Side-chain substitutions in a nanobody against barrier-to-autointegration factor 1

The starting design is a nanobody that sits against a patch of helices and loops on barrier-to-autointegration factor 1 from Protacanthopterygii. All structures and outcomes here are computed predictions, with no experiment behind them.

Target sequence: MSGNKEGPPTTSQKHRDFVSEPMGNRSVRDVPGIGPAHGRTLEEKGMPRADQMLGDYLKRGRDQGQFQDNLKNTTGANAKHQRDAYNGMKEWTDNNM

Starting design: ELQLVESGGGLVQAGGSLTVSCAASGRTSSITYMGWSRQAPGKERELVAVINTGGSAFYADTVKGRFTISRDNAKNTLYLQMNSLKPEDTAMYYCAALSRGDALYVYWGQGTQVTVSG

Here is the predicted structure of the unmutated complex.
């Protein structure tokens, strides 16, 4: 299964690195849009791994609004960070599922 | 180690129905999600449907209302019932499983061909 090594022109290196490799045991902090403060909050709330956030994304049927609303409610993330995390999950699943 | 084997593909007329199956064997206790993806000639692979071990399912918009994913946990077998088939549903259908032991891995079957003639 091959990943897309080149994302849209506006994607970050963190995004491209995340979506092109296996999920493995990657930290939730490796998810695009998740910085140190929000990562710490997620860890404290029992979501230290990226695959747990993937589980939440899949549980919500890949619905953008539900995923982003939950992230906002959990961490206080702004709209851009919400969208970055959603896009990371979406592209990862597109490449790897 | 997990192995996935698809079956049930074939040729069907537009408007018809078909069920494809995926049998999982090996280390099945670590599976957290199973699903179906498809790839048509010249197109990128598309996730079609996913189901967790509790039976919660979701679908791509392109198949919602026509396809039903289900799972028999006792047999470790995943099903995709496809109704109201269209020529654009023609693709190789792949079973996938997300498995978490000490890390998360994706496993794939070899695929089963579904061809819908108009």
């Amino acid at each position: 299964m091959s990943g897309n090594k080149e994302g849209p022109p506006t994607t970050s290196q963190k995004h491209r690195d995340f979506v092109s490799e296996p999920m493995g045991n990657r930290s939730v902090r490796d998810v695009p849009g998740i910085g140190p403060a929000h990562g710490r909050t997620l860890e404290e709330k029992g979501m230290p791994r990226a695959d747990q956030m993937l589980g939440d994304y899949l549980k919500r049927g890949r619905d953008q609004g539900q995923f982003q609303d939950n992230l906002k409610n959990t961490t206080g993330a702004n709209a851009k960070h919400q969208r970055d995390a959603y896009n990371g999950m979406k592209e990862w699943t597109d490449n790897n599922m | 180690e997990l192995q996935l084997v698809e079956s049930g593909g074939g040729l069907v007329q537009a408007g018809g129905s078909l069920t494809v199956s995926c049998a999982a064997s090996g280390r099945t206790s670590s599976i957290t999600y199973m699903g179906w993806s498809r790839q048509a000639p010249g197109k990128e692979r598309e996730l079609v449907a996913v189901i967790n071990t509790g039976g919660s399912a979701f679908y791509a918009d392109t198949v919602k209302g026509r396809f039903t994913i289900s799972r028999d946990n006792a047999k470790n077998t995943l099903y995709l019932q496809m109704n109201s088939l269209k020529p654009e549903d023609t693709a190789m259908y792949y079973c996938a499983a997300l498995s978490r032991g000490d890390a998360l891995y994706v496993y794939w079957g070899q695929g089963t061909q579904v061809t819908v003639s108009g």

Numbering is sequential along each chain. In the binder's CDR3, R100 forms a salt bridge with target D51, while D102, A103 and L104 lie along the target loop from M23 to N25. Y33 of CDR1 and F58 of CDR2 flank target L58. Binder L98 and the framework residues S37, R45, L47 and W108 gather around the target's last residue, M97.

Step 1. The substitution R100->K is predicted to weaken binding. Arginine pairs with target D51 and lies against target R49 despite their like charges. Lysine keeps the charge, yet the variant cannot be placed reliably on the target, which suggests that the reach or flat shape of the guanidinium group matters.

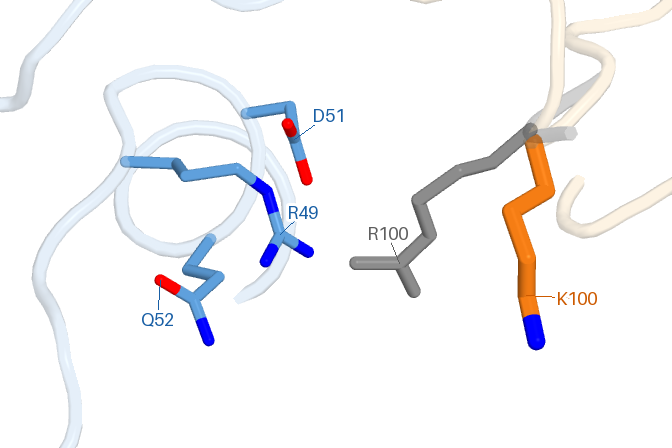
R100->K overlaid on the earlier pose, with the old side chain gray, the new one orange and target R49, D51 and Q52 blue. Throughout, dashed lines are the polar contacts of just the one model drawn; some don't hold up in repeat predictions, and the text doesn't count them.

Step 2. At the same position, R100->Y ranks worse than the working design. Tyrosine offers a flat surface but no charge for target D51, and no dependable binding mode emerges. Flatness alone appears insufficient.

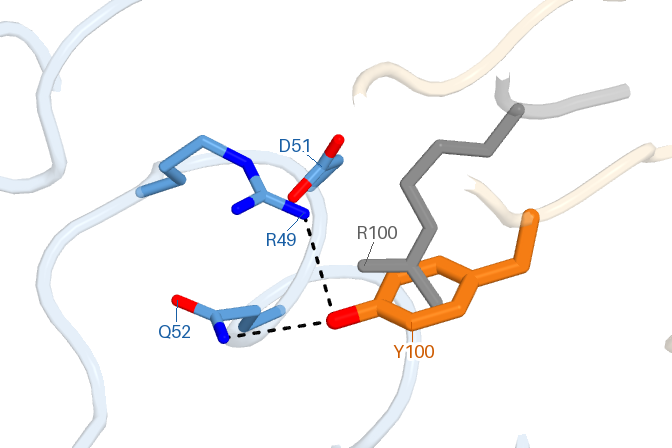
R100->Y beside target R49, D51 and Q52.

Step 3. In CDR1, Y33->V is predicted to be damaging. Tyrosine covers target G55 and L58 and hydrogen-bonds to the G55 backbone. With valine the docking becomes uncertain, perhaps because a short, branched side chain cannot span this helix surface.

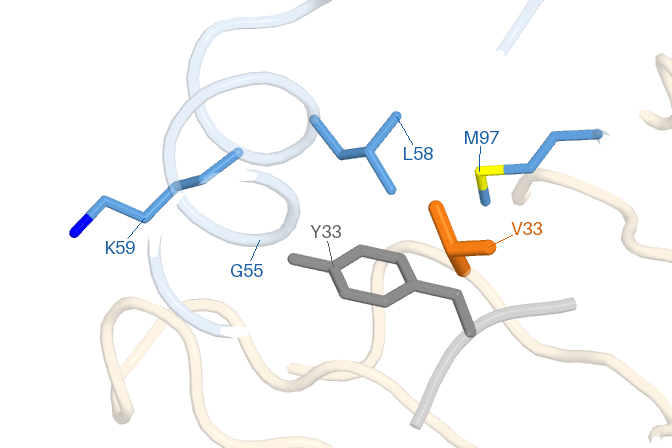
Y33->V with target G55, L58, K59 and M97.

Step 4. A103->R is predicted to be tolerated, ranking about level with the working design, and is not carried forward. Arginine rests on target G24 as alanine does, and its extra length finds no new partner. Elsewhere, binder F58 loses contact with target L58.

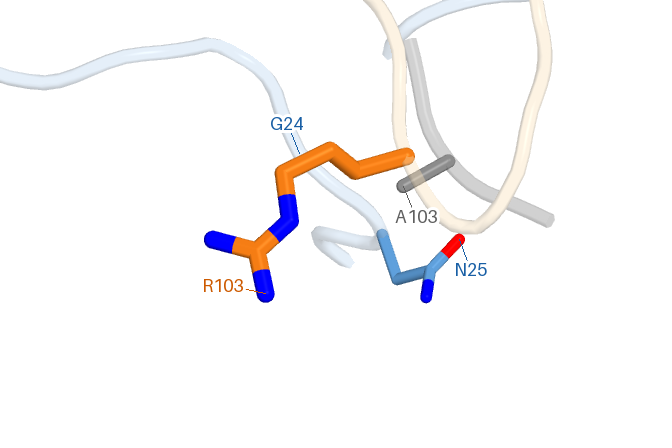
A103->R next to target G24 and N25.

Step 5. Together, F58->L and L104->I are inferior by the score. Binder F58 touches target L58 and G61, while L104 lies against target M23 and D51 and shares a backbone hydrogen bond with G24. Both replacements remain hydrophobic, but the complex is no longer well defined, and either could be responsible.

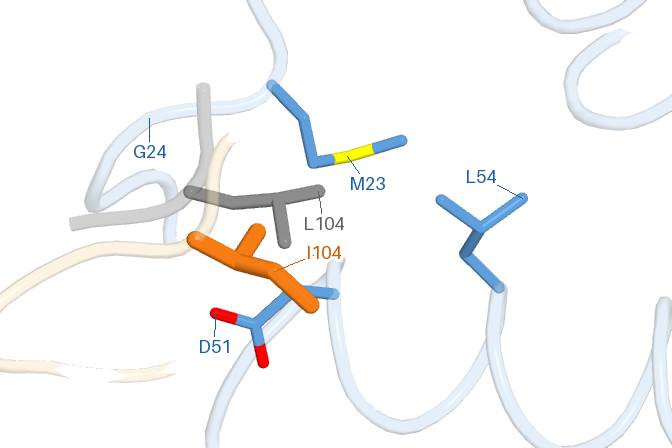
L104->I among target M23, G24, D51 and L54.

Step 6. The variant with D102->F and A103->I is predicted to bind worse. The original residues follow the target loop closely, with the D102 backbone bonded to N25 and A103 against G24. Two bulky hydrophobic groups may crowd this stretch, although the variant's placement is too doubtful to show it.

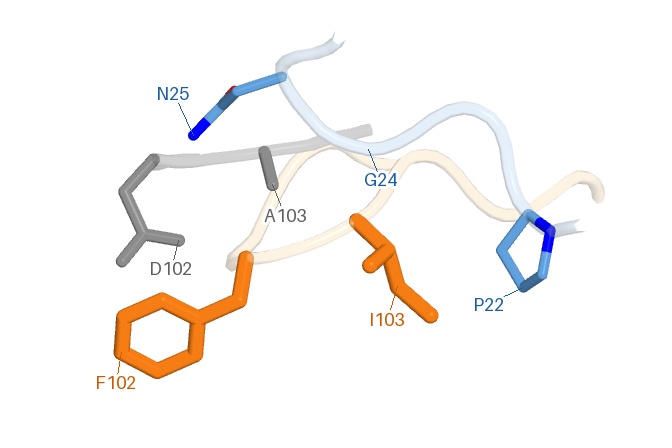
D102->F and A103->I near target P22, G24 and N25.

Step 7. A103->S ranks worse. A small polar side chain replaces the methyl group on target G24, and the binder has no settled position. Since the much larger arginine is tolerated here, the contacts offer no simple explanation.

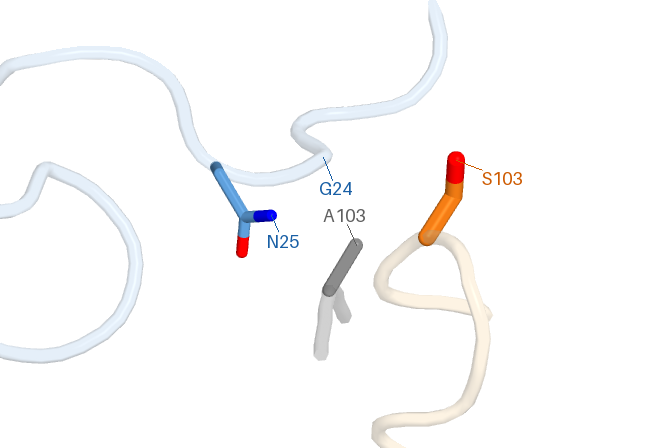
A103->S beside target G24 and N25.

Step 8. L104->T is predicted to weaken binding. Threonine is shorter and more polar than leucine, and the variant yields no trustworthy complex. Leucine's packing against target M23 and D51 plausibly helps to hold its backbone in line with G24.

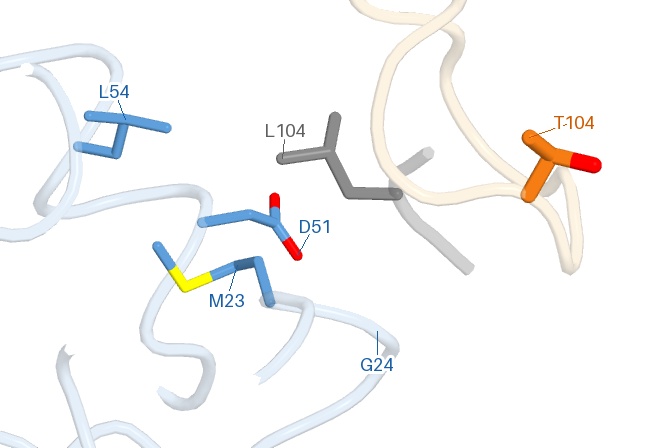
L104->T overlaid on the earlier pose, with target M23, G24, D51 and L54.

Step 9. The pair F58->W and L98->W is predicted to be damaging. Larger rings replace the side chain that meets target L58 and G61 and the one that meets M97. Crowding at either site could account for the uncertain docking that results.

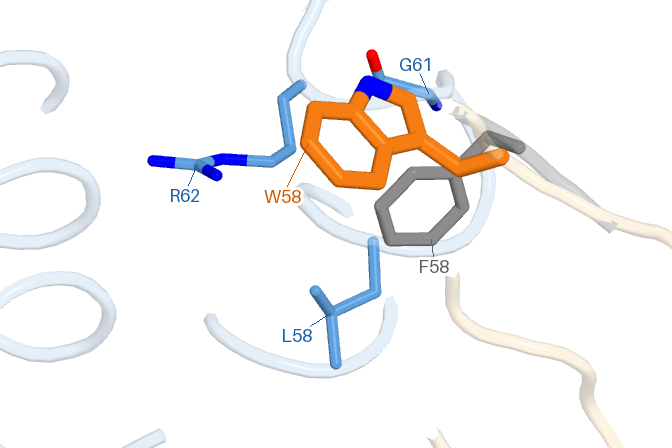
F58->W overlaid on the earlier pose, with target L58, G61 and R62.

Step 10. F58->S ranks far better and enters the working design. Serine gives up the contact with target L58 but still touches G61. Two hydrogen bonds appear elsewhere, between binder Y33 and the target K59 backbone, and between the binder L47 backbone and target R62. Removing the ring may let the neighboring surfaces settle closer together.

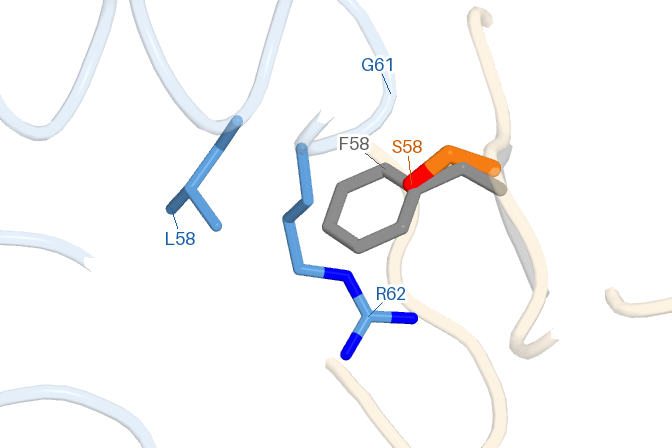
F58->S with target L58, G61 and R62.

Step 11. With S58->N and L98->W, the design is predicted to bind far worse. Serine on target G61 and leucine on target M97 both give way to larger residues, and no reliable arrangement remains. L98->W also features in step 9, which casts suspicion on it, but neither step isolates it.

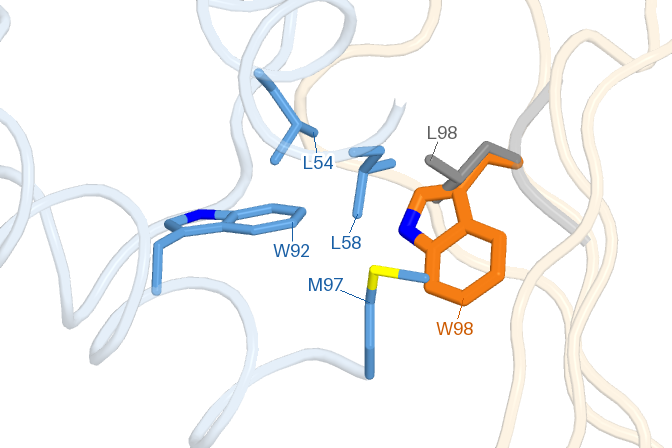
L98->W overlaid on the earlier pose, with target L54, L58, W92 and M97.

Step 12. R100->I combined with A103->V is inferior by the score. Isoleucine only grazes target D51, so the salt bridge is gone, while valine keeps the G24 contact. Binder Y33, D102 and L104 lose their hydrogen bonds to target G55, N25 and G24, respectively. New contacts from binder L47 and S58 apparently do not compensate.

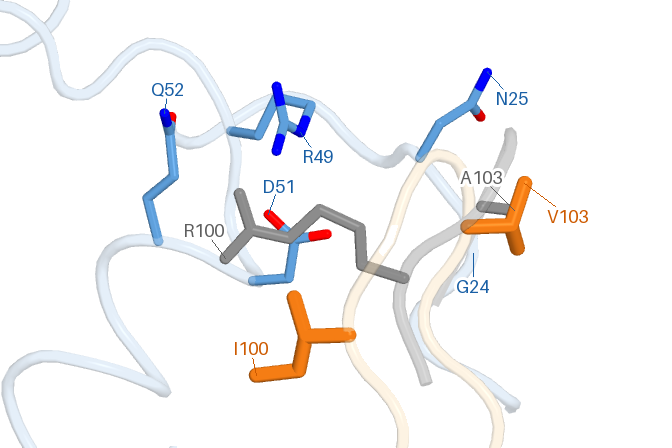
R100->I and A103->V with target G24, N25, R49, D51 and Q52.

Step 13. In CDR2, N52->D with G54->R is predicted to be advantageous, and both are carried forward. Neither position makes steady contact with the target before or after. Binder S58 gains a hydrogen bond to target R62, while Y33 loses its bond to target K59. The benefit may be indirect, through the shape of the loop, and cannot be assigned to one substitution.

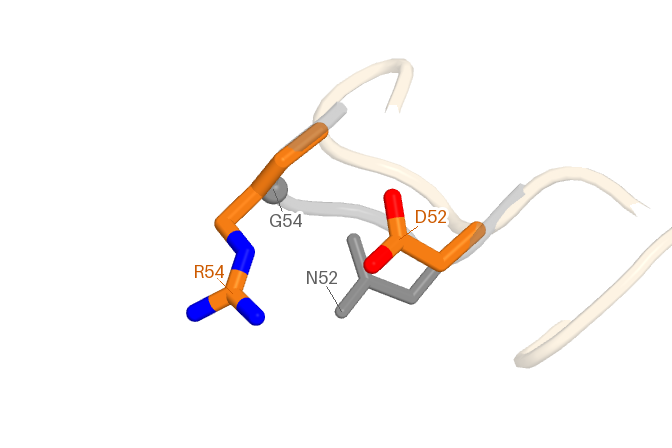
N52->D and G54->R, with no target residue close enough to be drawn.

Step 14. Y33->L together with R100->K ranks far worse. Leucine touches target L58, as tyrosine does. Lysine retains the hydrogen bond that R100 now makes to target N25, but it loses the D51 salt bridge while staying near the positive R49, which may leave that repulsion unbalanced. Binder W108 also parts from target N96. Each substitution may contribute.

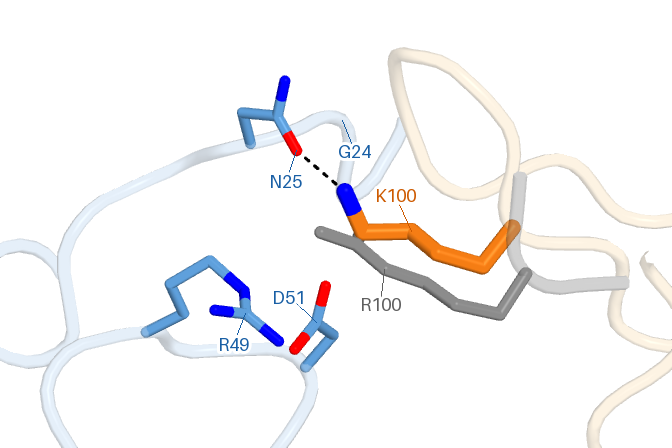
R100->K among target G24, N25, R49 and D51.

Step 15. S58->W is predicted to weaken binding. Tryptophan lies against target G61 and R62, and it trades serine's hydrogen bond to R62 for one to the G61 backbone. However, binder L47 loses its bond to R62, and W108 its contacts with target N96. As with phenylalanine, bulk here seems to buy local contact at the expense of the wider fit.

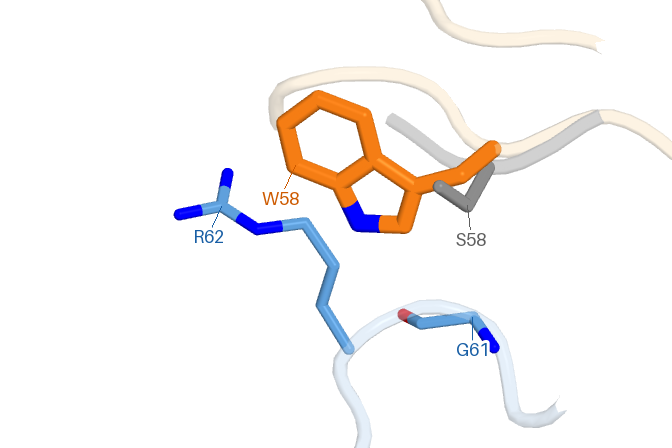
S58->W beside target G61 and R62.

Step 16. Y33->F is predicted to bind far better and is kept. In the preceding working design, tyrosine touches only target L58 and makes no hydrogen bond to the target. Phenylalanine covers both G55 and L58. Shedding an unpartnered hydroxyl may seat the ring better, outweighing the loss of the binder S58 bond to target R62 and the W108 contacts with target N96.

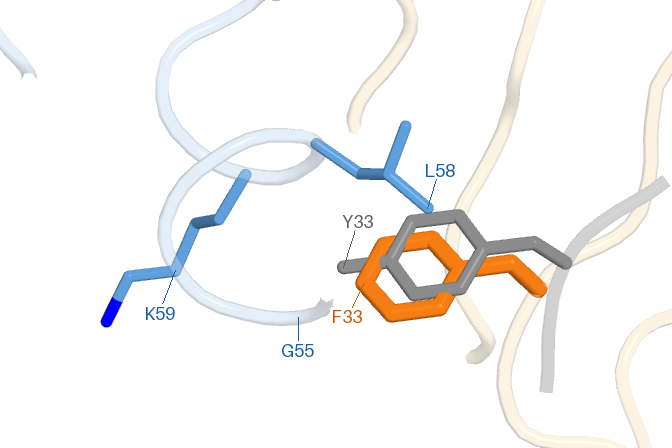
Y33->F with target G55, L58 and K59.

The best design of the series carries Y33->F, N52->D, G54->R and F58->S. It ranks far better than the start, and its interface is predicted with confidence.

Final design: ELQLVESGGGLVQAGGSLTVSCAASGRTSSITFMGWSRQAPGKERELVAVIDTRGSASYADTVKGRFTISRDNAKNTLYLQMNSLKPEDTAMYYCAALSRGDALYVYWGQGTQVTVSG

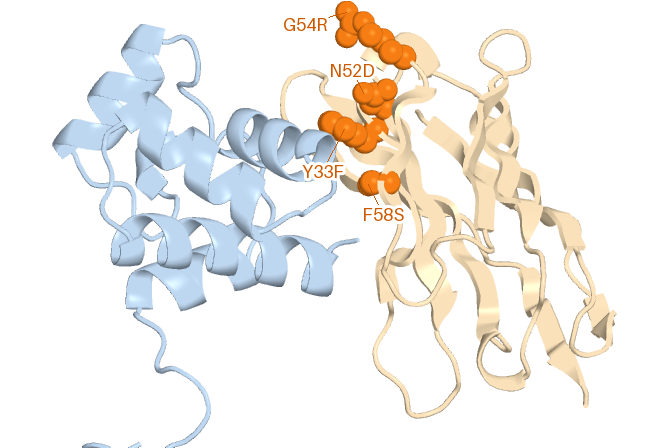
The final complex, with the target pale blue, the binder pale orange and the side chains that differ from the start as orange spheres.

Against this target, the predictions favor an aromatic ring without a hydroxyl at binder position 33, over target G55 and L58, and a small serine at position 58, against target G61. They favor arginine at 100 to pair with target D51, and leucine at 104 beside target M23. Position 103 accepts alanine or arginine, and D52 with R54 helps as a pair without steady contact. Binder L47, L98 and W108 supply hydrophobic surface around target M97, although none is varied alone.

The predictions disfavor large rings at 58, valine at 33, serine at 103, threonine at 104 and every replacement tried for R100. Tryptophan at 98 and phenylalanine at 102 also call for caution, though the evidence against them comes only from paired substitutions.